Q: One glutamate on the target, a bacterial TfoX domain-containing protein, meets both CDR1 and CDR2 of this nanobody. How is it held?

The target sequence is MKTDLSLQPNIGKDTEAKLLEVGILNYAELQTVGTEQAFLRLQTLDPGACIHLLYGLEGAIEGIQSTKLSAEKKQQLREFHRMANK

The starting nanobody, our first lead, is QVQLVETGGGLVQPGGSLRLSCTASGFPIELPSMNWVRQAPGKGLEWLSLIRGSGGTTSYADSVKGRFTISRDNAKNTLYLQMNSLQPDDTAVYFCARGLAPPDGSLLHLLDHWGQGTQVTVSS

Predicted structure:
């Protein structure tokens, strides 16, 4: 079975496999779940998941490379990451 | 539309065996991790077992390890739980659920789709 997850910006095959495991099976589902909730599920597989995963997921949902995320969005994601790792 | 339907519950004597089935609709059963969870009367949810999508690796709670076996048949899009050596305290509603939660059962709300459950009663 093929999925469209790794066709998106910032999502490679490793991240695709992890998204599938946690029940996010395609891009439409990723958009519905949202960046922060997807990250929390992925932490189950990788408790050390770093801020760059958050940037990658958000960029994928917005349809852009993570390097194109606004400074405001990156700051929001850094604060979320700090809270999720408490 | 994602749907999970459990079947195979029933009344069984102590020491007996039972196989539960969970048929998935709307997604291939082998893509995500899949789980069995139970709820005994008046008690909370207890995670029992999972099978990983990738590689088919399985895990079990200590309370059922050695007695229960999770498996799947991808052609039938169906998850199974073979339960052997059943005892009265295995009496519960058994659910299948999609997704992955920590193996200690602490974050079951991360499982995003659940079946309606099937009753298993172990009594003489």
């Amino acid at each position: 079975m093929k999925t469209d997850l790794s066709l998106q910006p910032n999502i490679g095959k490793d991240t695709e496999a992890k998204l599938l495991e946690v029940g996010i099976l395609n891009y439409a589902e990723l958009q519905t779940v949202g960046t922060e909730q997807a990250f929390l599920r992925l932490q189950t597989l990788d408790p050390g998941a770093c801020i760059h995963l958050l940037y990658g997921l958000e960029g994928a949902i917005e349809g852009i490379q993570s390097t194109k995320l606004s400074a405001e969005k990156k700051q929001q994601l850094r604060e979320f990451h700090r809270m999720a790792n408490k | 539309q994602v749907q999970l339907v459990e079947t195979g519950g029933g009344l069984v004597q102590p020491g007996g065996s039972l196989r539960l089935s969970c048929t998935a609709s709307g997604f291939p059963i082998e893509l995500p991790s899949m789980n069995w969870v139970r709820q005994a009367p008046g008690k909370g949810l207890e995670w029992l077992s999972l099978i990983r999508g990738s590689g088919g690796t399985t895990s079990y709670a200590d309370s059922v390890k050695g007695r229960f076996t999770i498996s799947r048949d991808n052609a039938k899009n169906t998850l199974y739980l073979q339960m052997n050596s059943l005892q009265p305290d295995d009496t519960a509603v058994y659910f299948c659920a999609r997704g992955l939660a920590p193996p200690d059962g602490s974050l079951l709300h991360l499982l995003d789709h659940w079946g309606q459950g099937t009753q298993v009663t172990v009594s003489s």

A: All structures and binding changes here are computed predictions, not laboratory measurements. That glutamate, E21, sits in a target helix. It forms a salt bridge with binder R52 and hydrogen bonds with binder S33 and the backbones of G53 and S54.

Q: Take R to F at position 52 in CDR2, with L to I at position 110 in CDR3, where the leucine grazes target R41 and T44. Does that strengthen, weaken or preserve binding?

A: It weakens it greatly, by this estimate, and no reliable pose emerges. Losing the salt bridge to target E21 is a plausible cause, but the two mutations can't be separated.

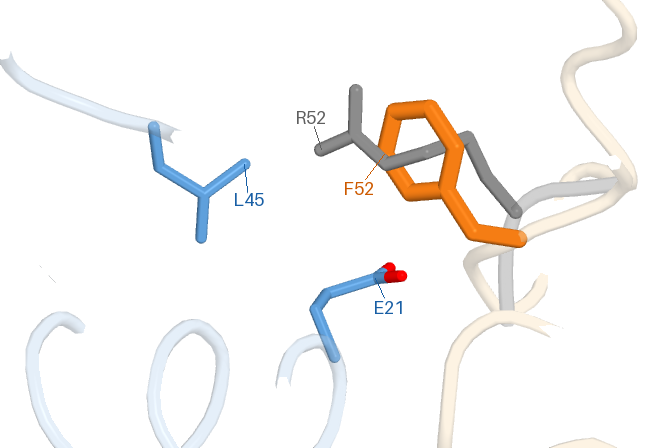
R to F at position 52, overlaid on the earlier pose, with the old side chain gray, the new one orange, and target E21 and L45 blue. Dashes in these pictures mark polar contacts in a single prediction; the description keeps to bonds found in a majority of the models.

Q: In CDR1, P28 rests on target M1 and S33 bonds to target E21. What happens with P to I at position 28 plus S to E at position 33?

A: Binding likely drops sharply, and the complex can't be placed with confidence. The new glutamate may repel target E21, though losing the proline could also matter.

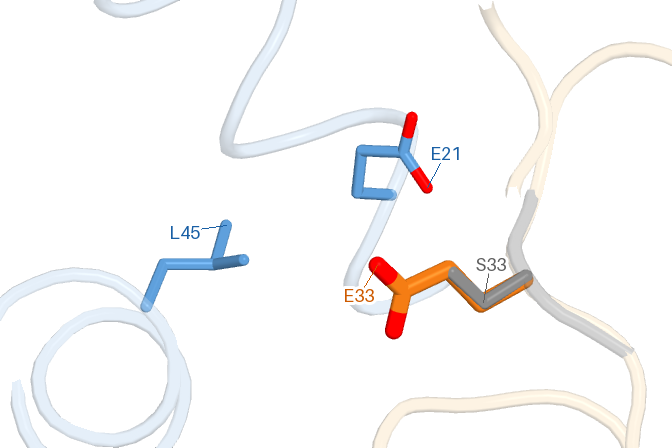
S to E at position 33, overlaid on the earlier pose beside target E21 and L45.

Q: L100 in CDR3 nestles against target V22, T44 and L45. Is L to P at position 100 an improvement?

A: No, it's predicted to be a large step backward, with no dependable pose. Proline probably can't fill that largely hydrophobic patch, and it constrains the backbone.

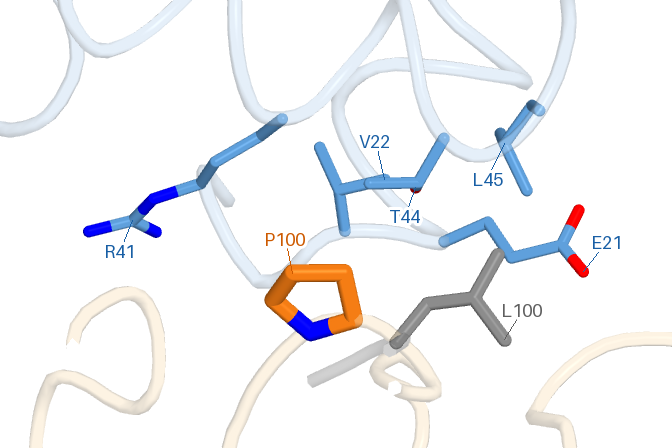
L to P at position 100, with target V22, T44 and L45.

Q: D112 in CDR3 lies against target R41 and forms a salt bridge with it. Is D to E at position 112 an upgrade or a downgrade?

A: Neither; it's modelled as a sideways move. Glutamate keeps those interactions, presumably because it keeps the charge, and binder L31 picks up target L25. The starting design remains the current lead.

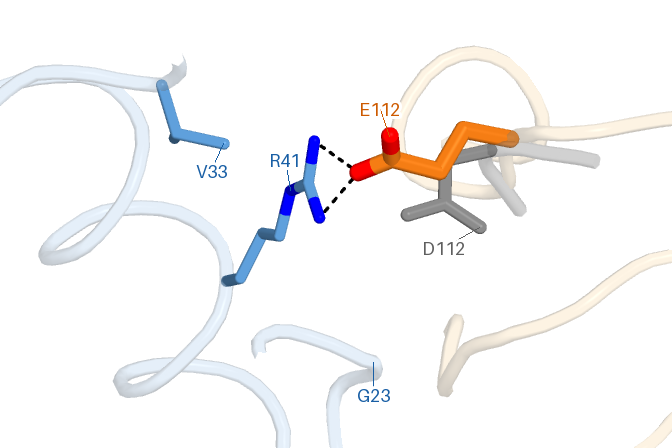
D to E at position 112, with target G23, V33 and R41.

Q: Now P to I at position 28, beside target M1, with L to G at position 100, on the hydrophobic patch. True or false: binding matches the current lead's.

A: False; it's expected to be far weaker, and no convincing pose appears. Glycine would leave the patch uncovered, although this pair doesn't isolate either mutation.

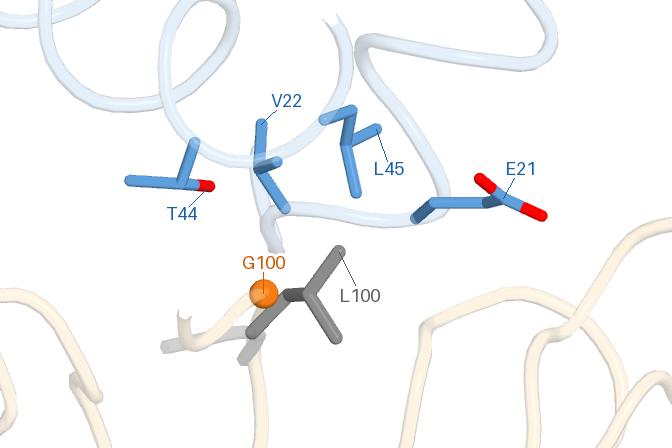
L to G at position 100, with target V22, T44 and L45.

Q: S54 in CDR2 bonds to target E21 through its backbone. Does S to H at position 54 make a stronger binder?

A: No, a weaker one, as computed. The backbone hydrogen bond survives, so the contacts don't explain the loss.

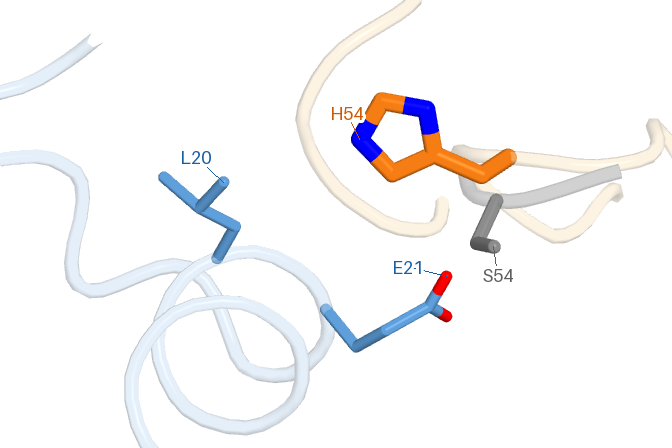
S to H at position 54, with target L20 and E21.

Q: L31 in CDR1 touches target M1, while A101 in CDR3 only brushes target T44. What's your estimate for L to V at position 31 with A to T at position 101?

A: Binding strengthens, by this estimate, and both mutations enter the current lead. V31 meets target L20 as well as M1, T101 still only brushes T44, and binder P32 eases off target L25. The compact valine may fit better, but this variant alone can't assign credit.

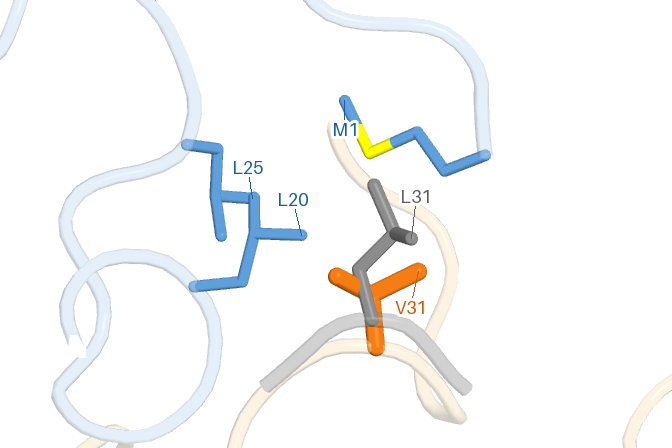
L to V at position 31, with target M1, L20 and L25.

Q: In this lead, V31 covers target M1 and L20, and L110 leans on target L40 and R41. What happens with V to Y at position 31 and L to F at position 110?

A: Binding likely goes down. Y31 touches target M1 and hydrogen bonds to its backbone but loses L20, while F110 keeps the leucine's partners. Either ring may be too bulky.

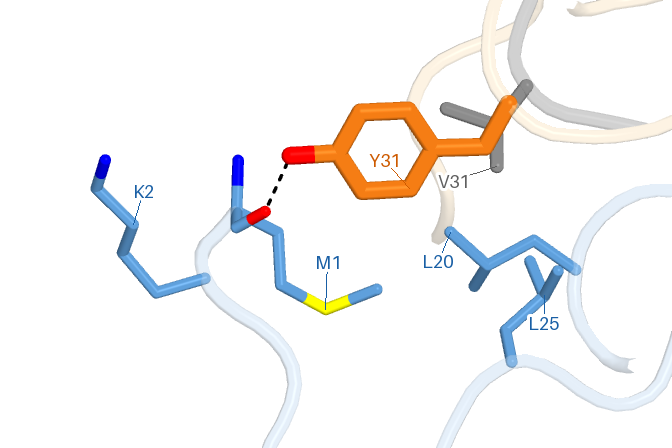
V to Y at position 31, with target M1, K2, L20 and L25.

Q: P32 in CDR1 now just skims target L20, E21, G23 and L25. Is P to M at position 32 an improvement?

A: No, the prediction is a big step backward, without a trustworthy pose. Proline's value may lie in shaping the loop between binder V31 and S33.

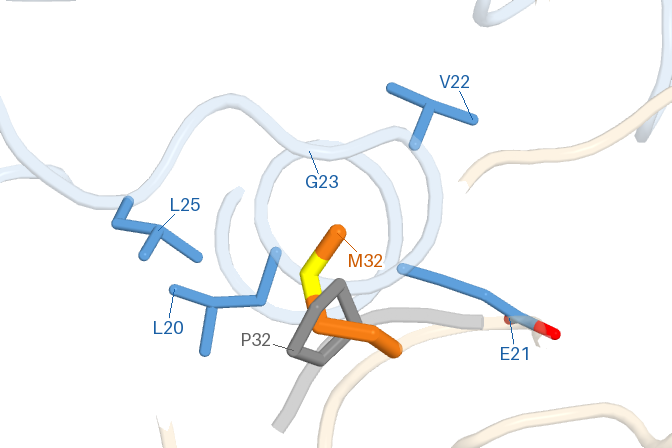
P to M at position 32, with target L20, E21, G23 and L25.

Q: Binder R52 lies along target E21 and pairs with its charge. Is R to H at position 52 an upgrade or a downgrade?

A: A predicted downgrade. Histidine still touches E21, but a hydrogen bond replaces the salt bridge. A short, mostly neutral side chain probably suits the carboxylate less well.

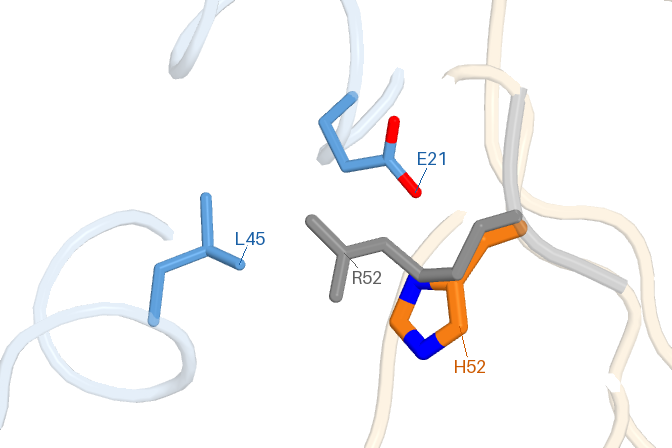
R to H at position 52, with target E21 and L45.

Q: True or false: L to D at position 110, where leucine contacts target L40 and R41, leaves binding unchanged.

A: False; computed binding is much poorer, and the pose is uncertain. Despite the nearby arginine, a charge may be a costly substitute for hydrophobic contact with target L40.

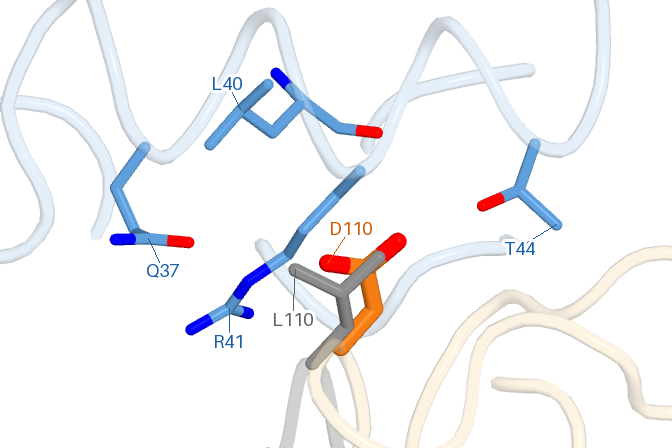
L to D at position 110, overlaid on the earlier pose beside target Q37, L40, R41 and T44.

Q: Binder D112 still touches and pairs with target R41. On the lead carrying V31 and T101, does D to E at position 112 make a stronger binder?

A: Yes, stronger by prediction, and E112 joins the current lead. It keeps the salt bridge without the close packing, and binder L110 shifts its packing from target R41 to Q37. The extra length may let CDR3 settle differently. Since this mutation is neutral in the starting design, its benefit seems to depend on context.

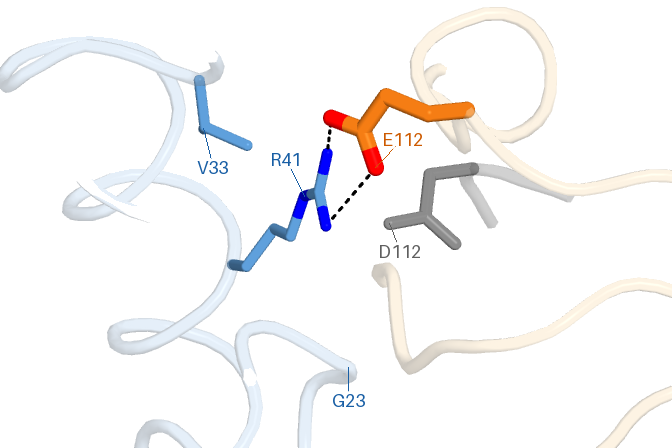
D to E at position 112, with target G23, V33 and R41.

Q: V31 sits on target M1 and L20, and L100 now adds a backbone hydrogen bond with target V22 to its packing. How do you rate V to Y at position 31 with L to P at position 100?

A: It weakens binding severely, by this estimate, leaving no credible pose. Proline lacks a backbone NH and leucine's reach, which could explain it, but tyrosine may contribute.

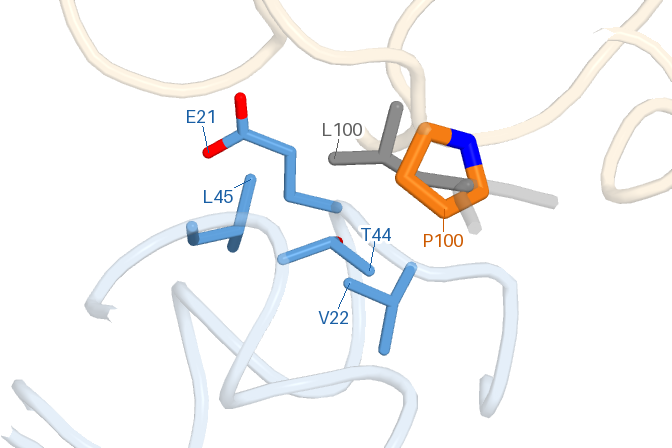
L to P at position 100, with target E21, V22, T44 and L45.

Q: What happens with V to K at position 31, beside those same target residues, M1 and L20?

A: Binding likely falls a long way. Lysine makes only glancing contact there, and binder R52 stops packing against target E21. A long, charged side chain seems ill suited to this nonpolar spot.

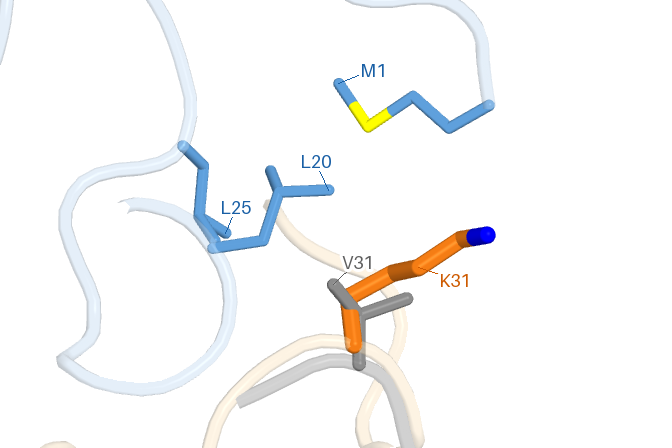
V to K at position 31, with target M1, L20 and L25.

Q: S106 in CDR3 has no lasting contact with the target. Is S to N at position 106 an improvement?

A: No, it's modelled as a major step backward. Asparagine finds no steady partner either. Binder L110 moves its packing from target Q37 to R41, and binder R98 closes on target G23, but these shifts don't clearly explain the loss.

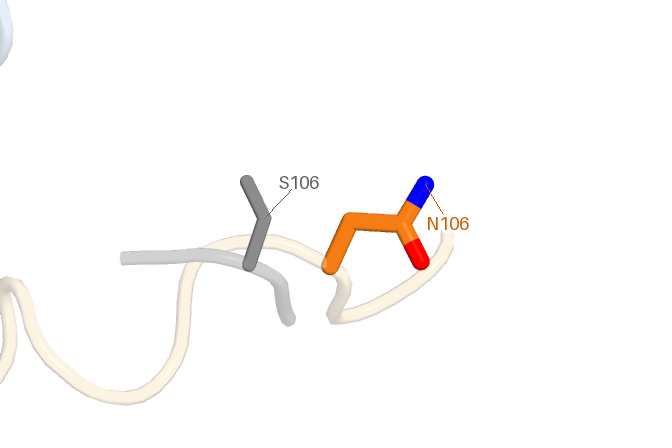
S to N at position 106, with no target residue near enough to draw.

Q: Is V to Y at position 31 alone, replacing the valine on target M1 and L20, an upgrade or a downgrade?

A: A steep downgrade in the prediction. Tyrosine keeps both partners and adds target L25, while binder L110 loses target Q37. Its bulk may disturb how the nanobody sits, despite the added contact.

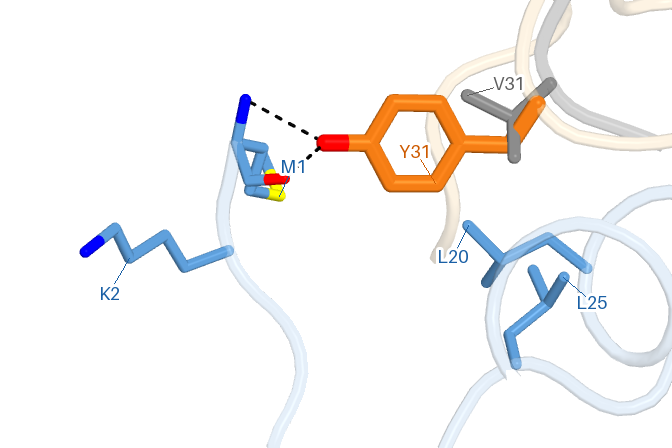
V to Y at position 31, with target M1, K2, L20 and L25.

Q: Consider V to L at position 31, by target M1 and L20, with L to D at position 100, by target V22, T44 and L45. True or false: binding stays level.

A: False; it's expected to be far worse, with no settled pose. Burying aspartate in a hydrophobic patch is probably costly, though the other mutation may share the blame.

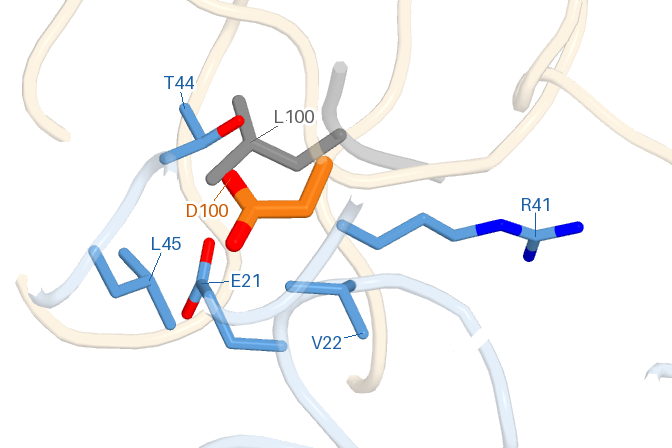
L to D at position 100, overlaid on the earlier pose beside target V22, T44 and L45.

Q: Does V to L at position 31 alone, restoring the original residue next to target M1 and L20, make a stronger binder?

A: No, a much weaker one, as computed. Leucine reaches target M1, L20 and L25, but binder R52 and L110 lose their packing on target E21 and Q37, respectively. With T101 unchanged, this shows that valine itself matters in this lead, probably through its compact shape.

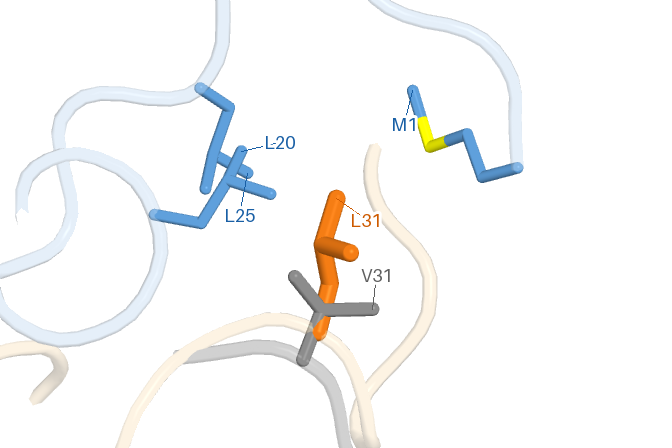
V to L at position 31, with target M1, L20 and L25.

Q: R98 in CDR3 bonds to the backbone of target G23, lies on L25 and forms a salt bridge with E29. Binder L110 touches target Q37, and its backbone bonds to R41. What's your estimate for R to K at position 98 with L to V at position 110?

A: Binding weakens greatly, by this estimate. K98 holds target G23 and L25 but loses E29. V110 rests on target R41, without the Q37 contact or the hydrogen bond. Either shorter side chain could be responsible.

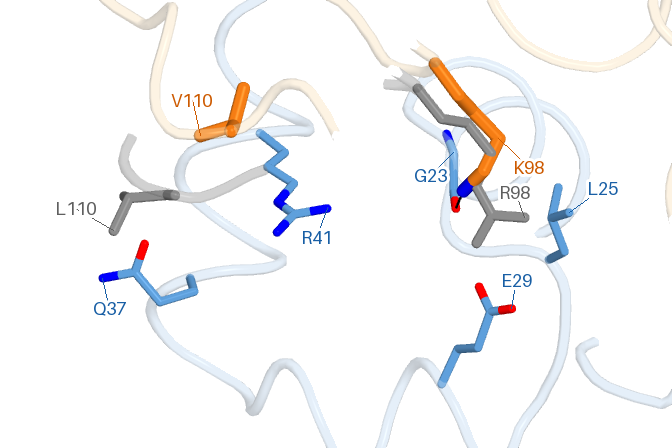
R to K at position 98 and L to V at position 110, with target G23, L25, E29, Q37 and R41.

Q: Which design comes out best overall?

A: The one carrying L to V at position 31, A to T at position 101 and D to E at position 112. It's predicted to bind far better than the start, with a confidently modelled interface.

Its sequence is QVQLVETGGGLVQPGGSLRLSCTASGFPIEVPSMNWVRQAPGKGLEWLSLIRGSGGTTSYADSVKGRFTISRDNAKNTLYLQMNSLQPDDTAVYFCARGLTPPDGSLLHLLEHWGQGTQVTVSS

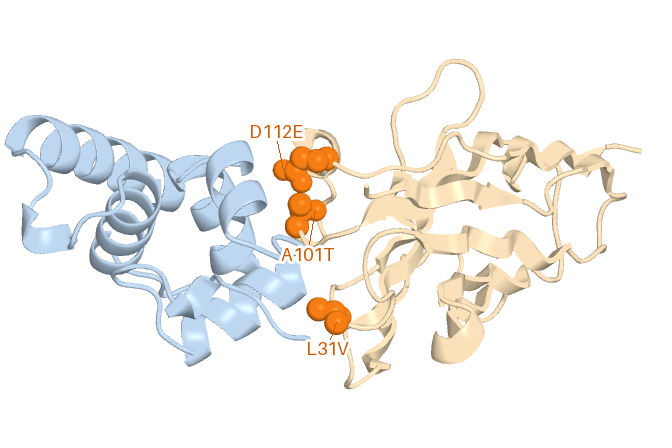
The final complex, with the target pale blue, the binder pale orange and side chains that differ from the start as orange spheres.

Q: So what does this target want from a binder?

A: The predictions favor surrounding target E21 with binder S33, the G53 backbone and R52, though that arginine packs without a salt bridge in the final model. They favor compact valine at 31 against target M1 and L20, leucine at 100 on target V22, T44 and L45, and leucines at 107 and 110 by target L40 and Q37. For charge pairing, they favor R98 opposite target E29 and E112 opposite target R41. The separate value of T101 is unknown.

They disfavor longer side chains at 31, proline at 100, aspartate at 110 and histidine at 52 or 54. They also favor keeping P32 and S106, where mutations prove costly despite little direct contact with the target.